A nanobody against a PqqD family chaperone

The target is a PqqD family peptide modification chaperone, or possibly one domain of it. The site spans largely hydrophobic strands, an acidic turn and neighboring helices.

Target sequence: MSKFIMRHPDLLAVPMDGDLVMMSISQGRYYGINPVGAIIWETLQTPQTMEQLYQAVVAEFAVDAETCANDVQSFITQLLDAQIVQYA

Starting nanobody: QVQLQESGGGLVQAGGSLRLSCAASGRTYRLYAIGWFRQAPGKEREFVATVRWTGTRAVYADFVKGRFTLSRDNAKNMVYLQMNSLKPEDTAVYYCGAMEKEDLLFLFTLNPYWGQGTQVTVSS

Here is the predicted structure of the unmutated complex.
Amino acid sequence: MSKFIMRHPDLLAVPMDGDLVMMSISQGRYYGINPVGAIIWETLQTPQTMEQLYQAVVAEFAVDAETCANDVQSFITQLLDAQIVQYA
Amino acid sequence: QVQLQESGGGLVQAGGSLRLSCAASGRTYRLYAIGWFRQAPGKEREFVATVRWTGTRAVYADFVKGRFTLSRDNAKNMVYLQMNSLKPEDTAVYYCGAMEKEDLLFLFTLNPYWGQGTQVTVSS
Repeated sequence: MSKFIMRHPDLLAVPMDGDLVMMSISQGRYYGINPVGAIIWETLQTPQTMEQLYQAVVAEFAVDAETCANDVQSFITQLLDAQIVQYA
Repeated sequence: QVQLQESGGGLVQAGGSLRLSCAASGRTYRLYAIGWFRQAPGKEREFVATVRWTGTRAVYADFVKGRFTLSRDNAKNMVYLQMNSLKPEDTAVYYCGAMEKEDLLFLFTLNPYWGQGTQVTVSS
């Protein structure tokens, strides 16, 4: 099975001063994510592996590198749990 | 609690203009964003325009294409939608919607508050 992550369907994303506001049209749910999450969302214009998402965040991340790998994994888990992203 | 009340809807000829108003009252200090949504008969509610409650730079849905302008009057807790060059496809109930931020996490939940809607009808 592919280990690709993709955007959950029927989500509308709106940029808001560096944050990204996410709307689930079908479920009436609304979320915001910080600028790191916005990078992940943009990268997911096409399905990506976890490694590709990590590399995208590292490429854009300007602060403490020691937190990147675990924080990205934890953040993706949160997005999966909230049905903002899904495994392809 | 936040209460939202829309006004300014009505019937207008294609190419015309309307200005919608939304009065926000109650505990508005916790609002994250406020904006406009619309729902045509038989369709799902769709995003039109929004702005941070404390900001001034509005974001618009692609179909707006410069025809609508969202503005705020902070002193009066008012939000406006100036709609120009109206088309029959813009016919819908327009809702003022506000979002309250519940937590401070990287991924945060936004709780929506809705007004009761104001009908906009654009005839050809």

All structures and binding effects here are inferred by computation, not observed. Numbering is sequential along each chain. Every change is in the binder, and each candidate is compared with its parent, the best design so far.

1. Phe108 in CDR3 becomes Asn. The phenylalanine lies against target Asp19, Gly32 and Ile33, with a backbone hydrogen bond to Gly32. The change seems to diminish predicted affinity. No reliable pose emerges, perhaps because a small amide cannot cover the strand as the ring does.

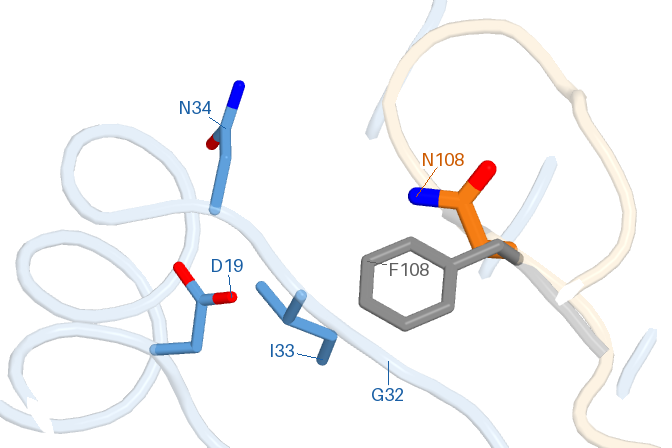
Phe108 to Asn near target Asp19, Gly32 and Ile33, with the old side chain gray, the new one orange and the target blue. Each close-up shows one of several predicted models, with close polar atoms joined by dashes; a bond that most other predictions lack is treated as absent in the text.

2. Leu105, a CDR3 residue with no persistent target contact, becomes Glu. With this change, binding is predicted to improve, and the candidate becomes the parent. Glutamate finds no lasting partner either, so contacts do not explain the gain; it may simply suit solvent better.

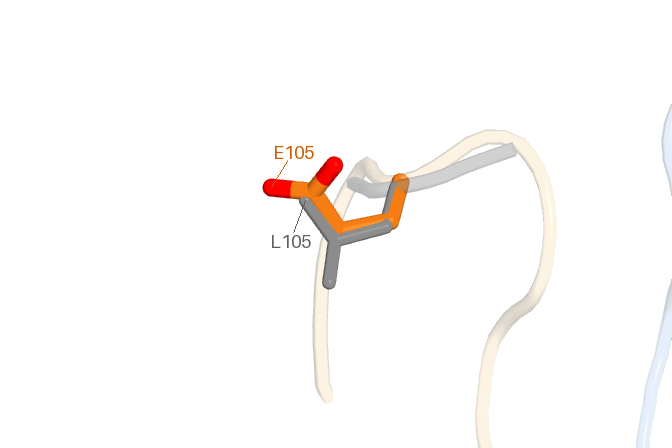
Leu105 to Glu, with no target residue near enough to draw.

3. Phe106 in CDR3 touches target Asn34 and Phe75, pairing backbones with Asn34, and changes to Tyr. The computed verdict is neutral, so Phe stays. Tyrosine makes the same contacts, its hydroxyl apparently adding nothing.

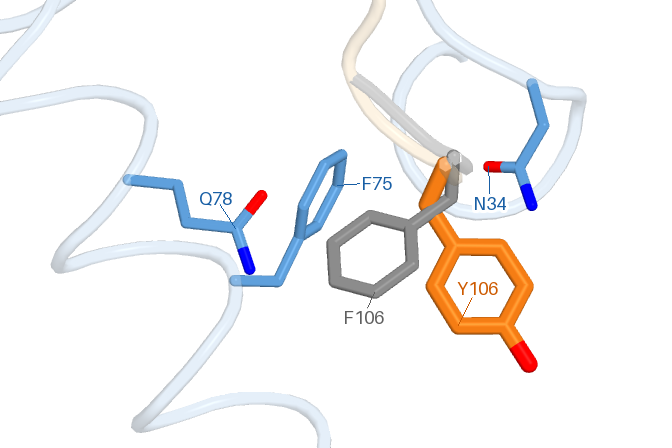
Phe106 to Tyr beside target Asn34, Phe75 and Gln78.

4. Two CDR3 changes come together: Met99 to Ile, against target Val21, and Phe108 to Leu, over target Gly32 and Ile33. They seem to diminish predicted affinity sharply. The complex has no dependable model. Both positions remain hydrophobic, suggesting that shape matters, though either change could be responsible.

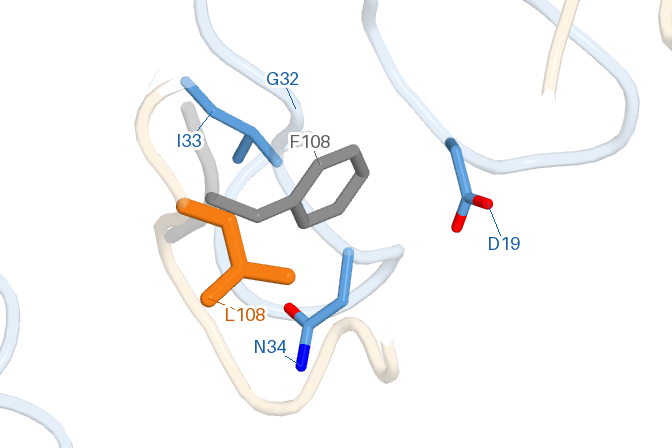
Phe108 to Leu near target Asp19, Gly32 and Ile33.

5. In CDR2, Val51 to Leu accompanies Val59 to Phe. The first valine grazes target Met16, and the second rests on target Val14. With both introduced, predicted binding stays about the same, and neither is kept. Leu51 remains marginal, while Phe59 also reaches target Pro15 and Met16 without evident benefit.

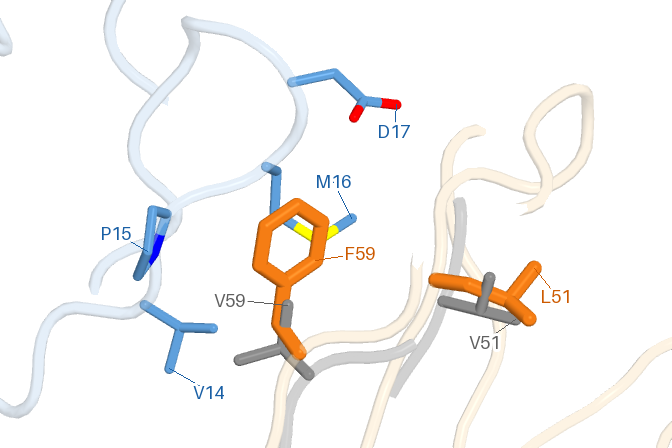
Val59 to Phe and Val51 to Leu beside target Val14, Pro15 and Met16.

6. Phe106 to Gly removes the ring beside target Asn34 and Phe75, while Pro112 to Val alters a CDR3 contact with target Tyr30. The pair is computed to stabilize binding, and both carry forward. Gly106 keeps only the backbone bond, Val112 still meets Tyr30, and binder Met99 loses target Val21. With no contact gained, a more relaxed loop is one possibility, but neither change can be credited alone.

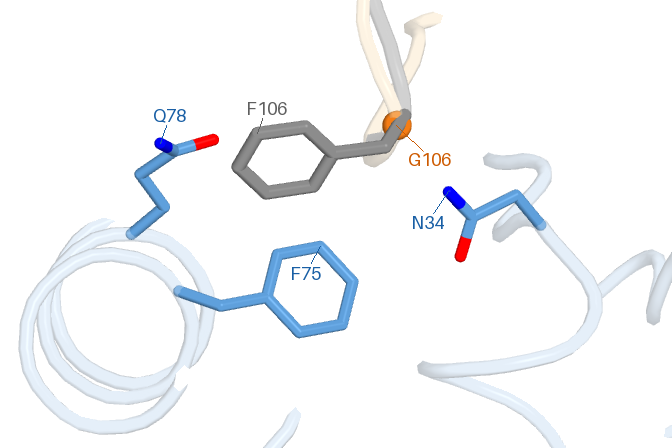
Phe106 to Gly near target Asn34, Phe75 and Gln78.

7. Tyr32 to Met, in CDR1, joins Leu110 to Tyr, in CDR3. Tyr32 hydrogen-bonds to target Asp19 and touches Val21; Leu110 nestles among target Val21, Tyr30 and Tyr31, pairing backbones with Tyr30. The changes seem to reduce predicted affinity greatly. Placement becomes uncertain, plausibly because methionine lacks the hydroxyl or tyrosine crowds the leucine's niche.

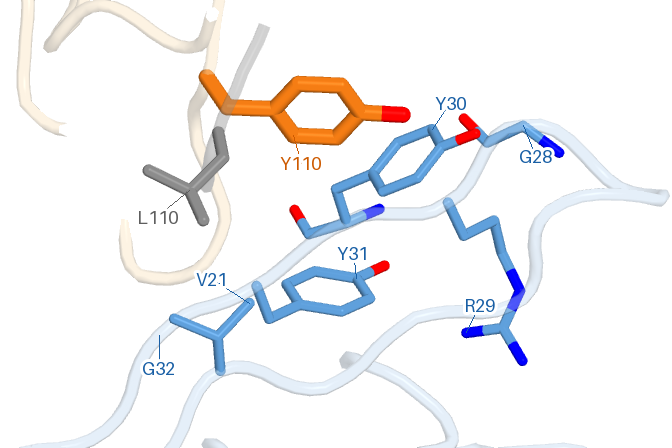
Leu110 to Tyr, laid onto the parent's pose, near target Val21, Tyr30 and Tyr31.

8. Phe108 to Val and Leu110 to Asp alter the residues whose backbones bond to target Gly32 and Tyr30. If both are introduced, binding is expected to weaken severely. No trustworthy pose results. Valine offers less surface, and aspartate would bring charge into a nonpolar niche; either could unseat the loop.

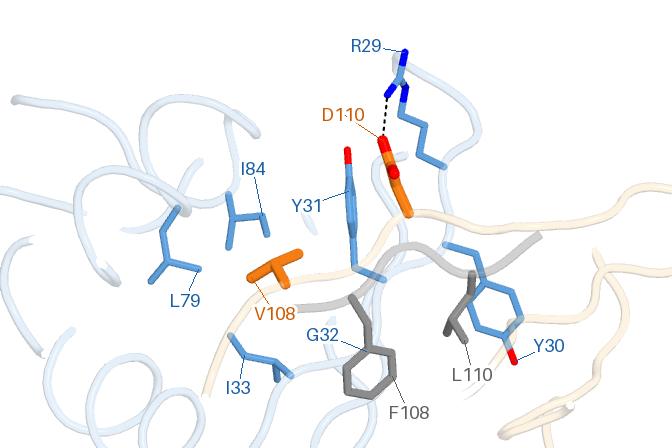
Phe108 to Val and Leu110 to Asp along target Tyr30, Tyr31, Gly32 and Ile33.

9. Tyr32 to Thr shortens the partner of target Asp19 and Val21, and Phe108 to Tyr adds a hydroxyl to the ring over target Gly32 and Ile33. The prediction is strongly destabilizing for binding. The pose is unresolved; threonine may be too short to reach Asp19.

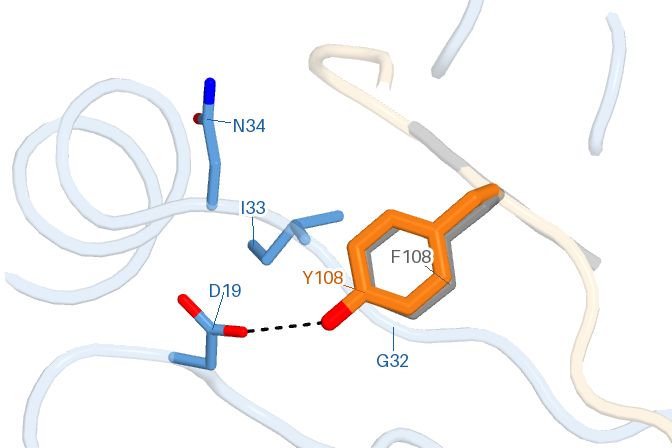
Phe108 to Tyr near target Asp19, Gly32 and Ile33.

10. Phe108 to Tyr now comes alone, at the same contact with target Gly32 and Ile33. It seems to lower predicted affinity. Tyr108 keeps those contacts and hydrogen-bonds to target Asp19; binder Met99 regains target Val21, while binder Arg52 loses target Asp17. The new bond may not repay the cost of desolvating a hydroxyl. The steeper fall in candidate 9 suggests that Thr32 adds harm there.

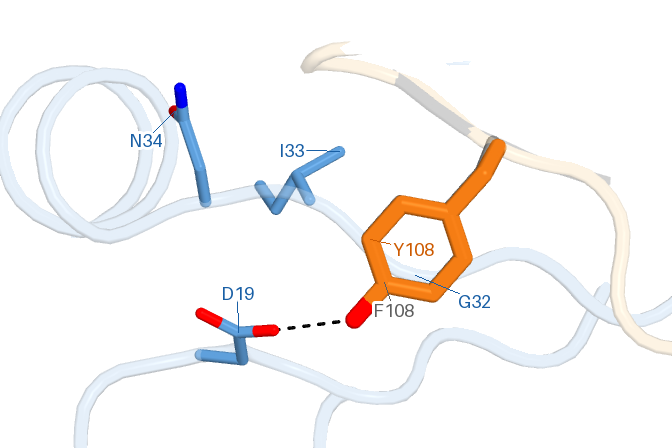
Phe108 to Tyr beside target Asp19, Gly32, Ile33 and Asn34.

11. Ala33 in CDR1 brushes target Met16, and Val112 rests against target Tyr30; both change to Arg. With the two arginines, modelled binding weakens greatly. No convincing arrangement is found, and long, charged side chains may fit poorly at either compact contact.

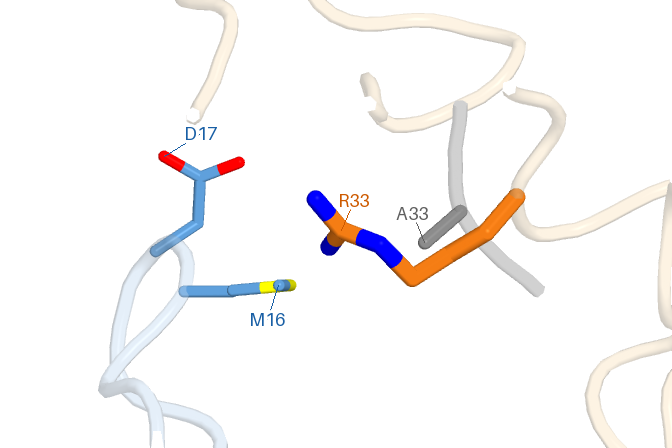
Ala33 to Arg near target Met16 and Asp17.

12. Arg57 in CDR2, just within reach of target Asp17, becomes Lys. The computed effect on binding is neutral, and the parent stands. Lysine holds no regular contact, suggesting that this peripheral interaction contributes little.

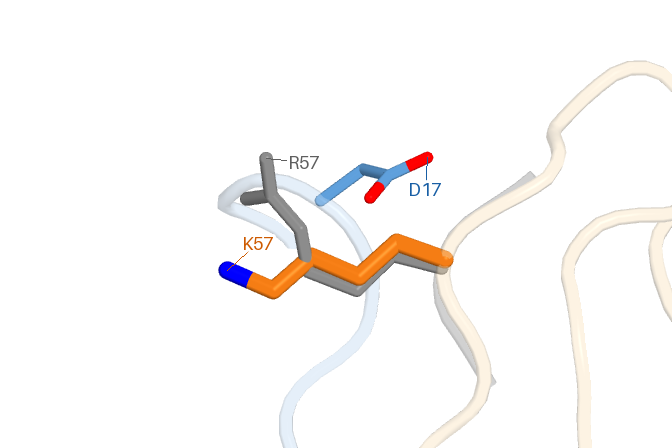
Arg57 to Lys near target Asp17.

13. Tyr32 to Trp replaces the residue meeting target Asp19 and Val21, and Arg57 to Phe the one skimming target Asp17. Together they seem to cut predicted affinity sharply. Trp32 touches both partners but loses the hydrogen bond, while Phe57 stays marginal. The lost bond is a likely cause, although removing a positive charge near the acidic turn could contribute.

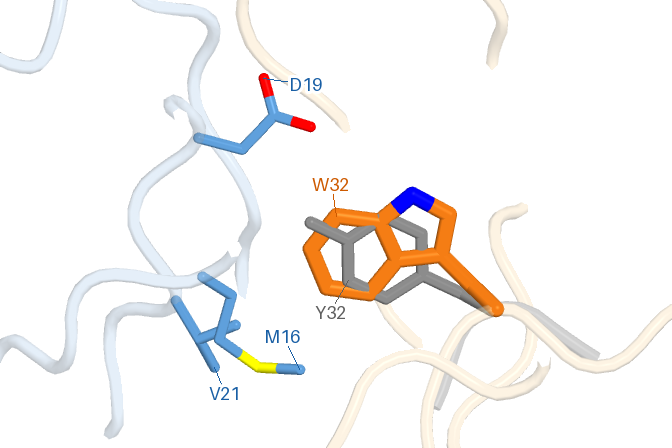
Tyr32 to Trp beside target Met16, Asp19 and Val21.

14. Tyr32 to Glu and Phe108 to Asp replace the rings at target Asp19 and Val21 and at target Gly32 and Ile33. Given both, binding is predicted to be far weaker. The binder cannot be placed with assurance. Aromatic surface is lost, and both acids could repel Asp19.

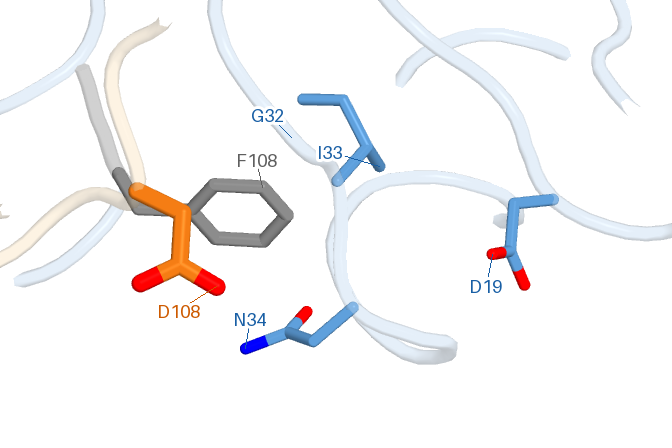
Phe108 to Asp near target Asp19, Gly32 and Ile33.

15. Tyr32 to Lys, at target Asp19 and Val21, comes with Leu110 to Trp, among target Val21, Tyr30 and Tyr31. The computed verdict is heavily destabilizing for binding. No credible pose appears. Lysine could in principle pair with Asp19, but it gives up the ring, and tryptophan may be too bulky.

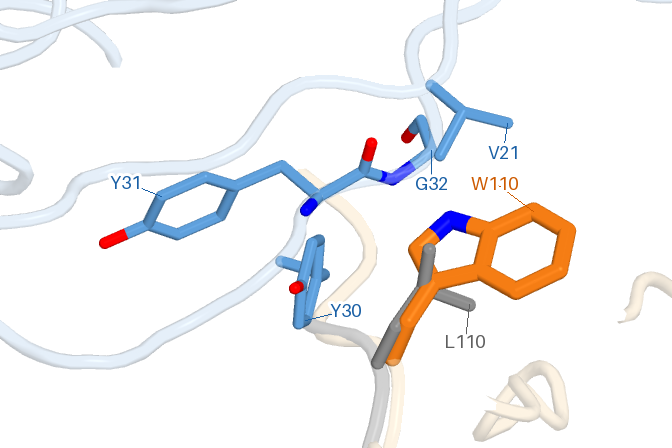
Leu110 to Trp near target Val21, Tyr30 and Tyr31.

16. Arg52 to Lys joins Glu105 to Leu. Arg52, in CDR2, lies along target Met16 and Asp17 and forms a salt bridge with Asp19; Glu105 has no regular partner. The pair seems to diminish predicted affinity greatly. Yet Lys52 keeps those interactions and adds a hydrogen bond to the Met16 backbone, and Leu105 stays unengaged. Contacts do not explain the drop, though undoing candidate 2 probably contributes.

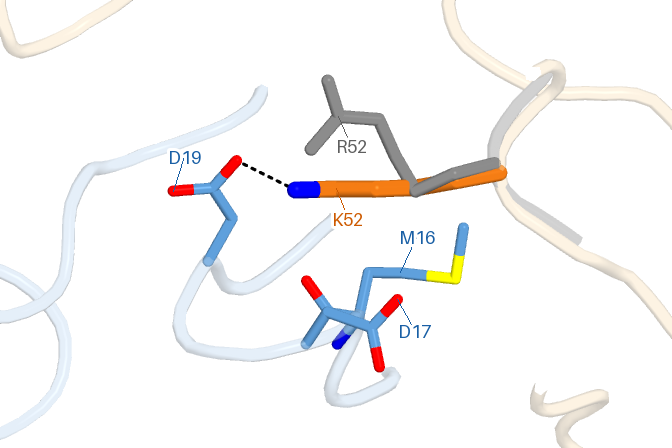
Arg52 to Lys beside target Met16, Asp17 and Asp19.

17. Leu107 to Ile, in CDR3, accompanies Phe108 to Tyr, over target Gly32 and Ile33. Leu107 sits among target Tyr31, Ile33, Phe75, Gln78, Leu79 and Ile84. With these changes, predicted binding weakens. Ile107 retains only Ile33, Phe75 and Gln78. Binder Tyr108 bonds to target Asp19 while binder Tyr32 stops doing so, and binder Arg52 now meets target Asp17 through a salt bridge. Since Tyr108 is unfavorable alone, isoleucine's share is unclear.

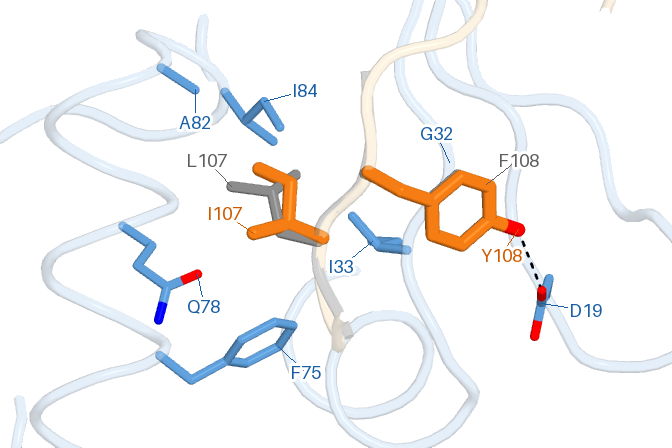
Leu107 to Ile and Phe108 to Tyr near target Asp19, Ile33, Phe75 and Gln78.

18. Leu104 to Gly alters a CDR3 residue without lasting contact, and Gly106 to Phe restores a ring where only the backbone bonds to target Asn34. The prediction is stabilizing for binding, making this the parent. Phe106 keeps that bond and now reaches target Gly37, Ile40, Phe75 and Leu79, while binder Leu107 relinquishes Leu79. Gly104 stays unengaged, but its flexibility may let the ring settle between the helices.

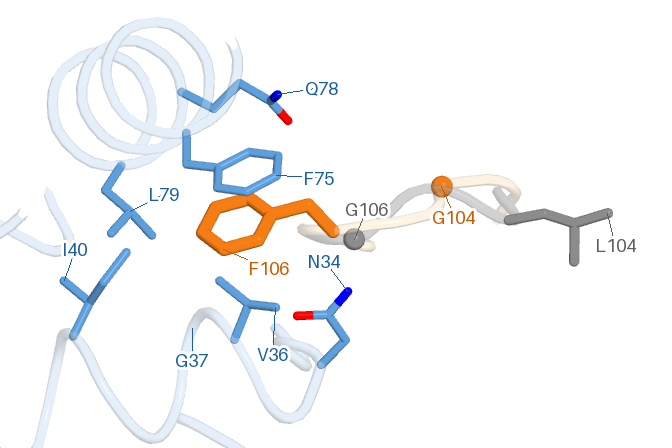
Gly106 to Phe and Leu104 to Gly near target Gly37, Ile40, Phe75 and Leu79.

19. Val59 to Met, against target Val14 and Pro15, joins Leu107 to Tyr, against target Tyr31, Ile33, Gln78 and Ile84. The pair seems to lessen predicted affinity and is not kept. Met59 preserves its contacts, whereas Tyr107 trades Ile33 and Gln78 for target Ala82. The ring may be too large to seat deeply, though its effect is not isolated.

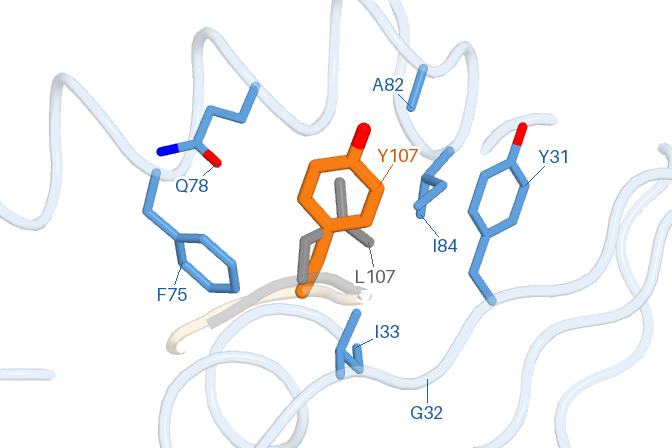
Leu107 to Tyr near target Tyr31, Ala82 and Ile84.

The best design is candidate 18, with a confidently modelled interface and far better predicted binding than the start. Its net changes are Leu104 to Gly, Leu105 to Glu and Pro112 to Val.

Final sequence: QVQLQESGGGLVQAGGSLRLSCAASGRTYRLYAIGWFRQAPGKEREFVATVRWTGTRAVYADFVKGRFTLSRDNAKNMVYLQMNSLKPEDTAVYYCGAMEKEDGEFLFTLNVYWGQGTQVTVSS

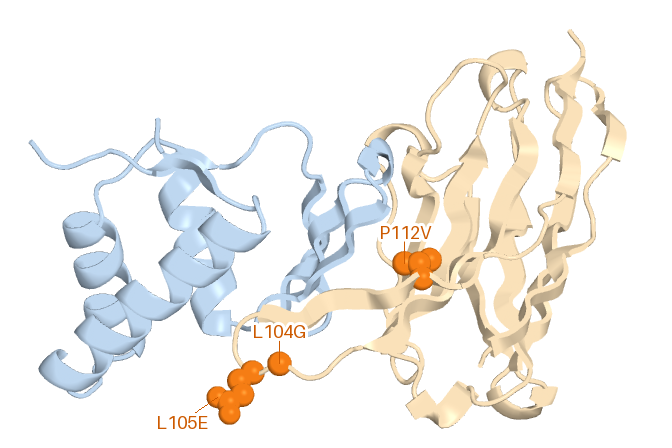
The final complex, with the target pale blue, the binder pale orange and side chains differing from the start as orange spheres.

The predictions favor a CDR3 that pairs backbones with target Tyr30, Gly32 and Asn34 through binder Leu110, Phe108 and Phe106. Its side chains should be hydrophobic and closely fitted: phenylalanine at 106 between the helices, leucine at 107 and 110, phenylalanine at 108, and valine at 112. The flexible Gly104 and polar Glu105 support this arrangement, perhaps through loop shape and solvation.

At the acidic turn, the models favor binder Tyr32 bonding to target Asp19, with binder Arg52 beside target Met16 and Asp17. Framework Phe37 and Phe47, never varied, cover target Met23 and its hydrophobic neighbors, while binder positions 51, 57 and 59 tolerate some substitution. The predictions argue against replacing Phe108, even with tyrosine. They also discourage losing Tyr32, reshaping Leu107 or Leu110, and adding charge at nonpolar contacts, although that evidence comes from paired changes.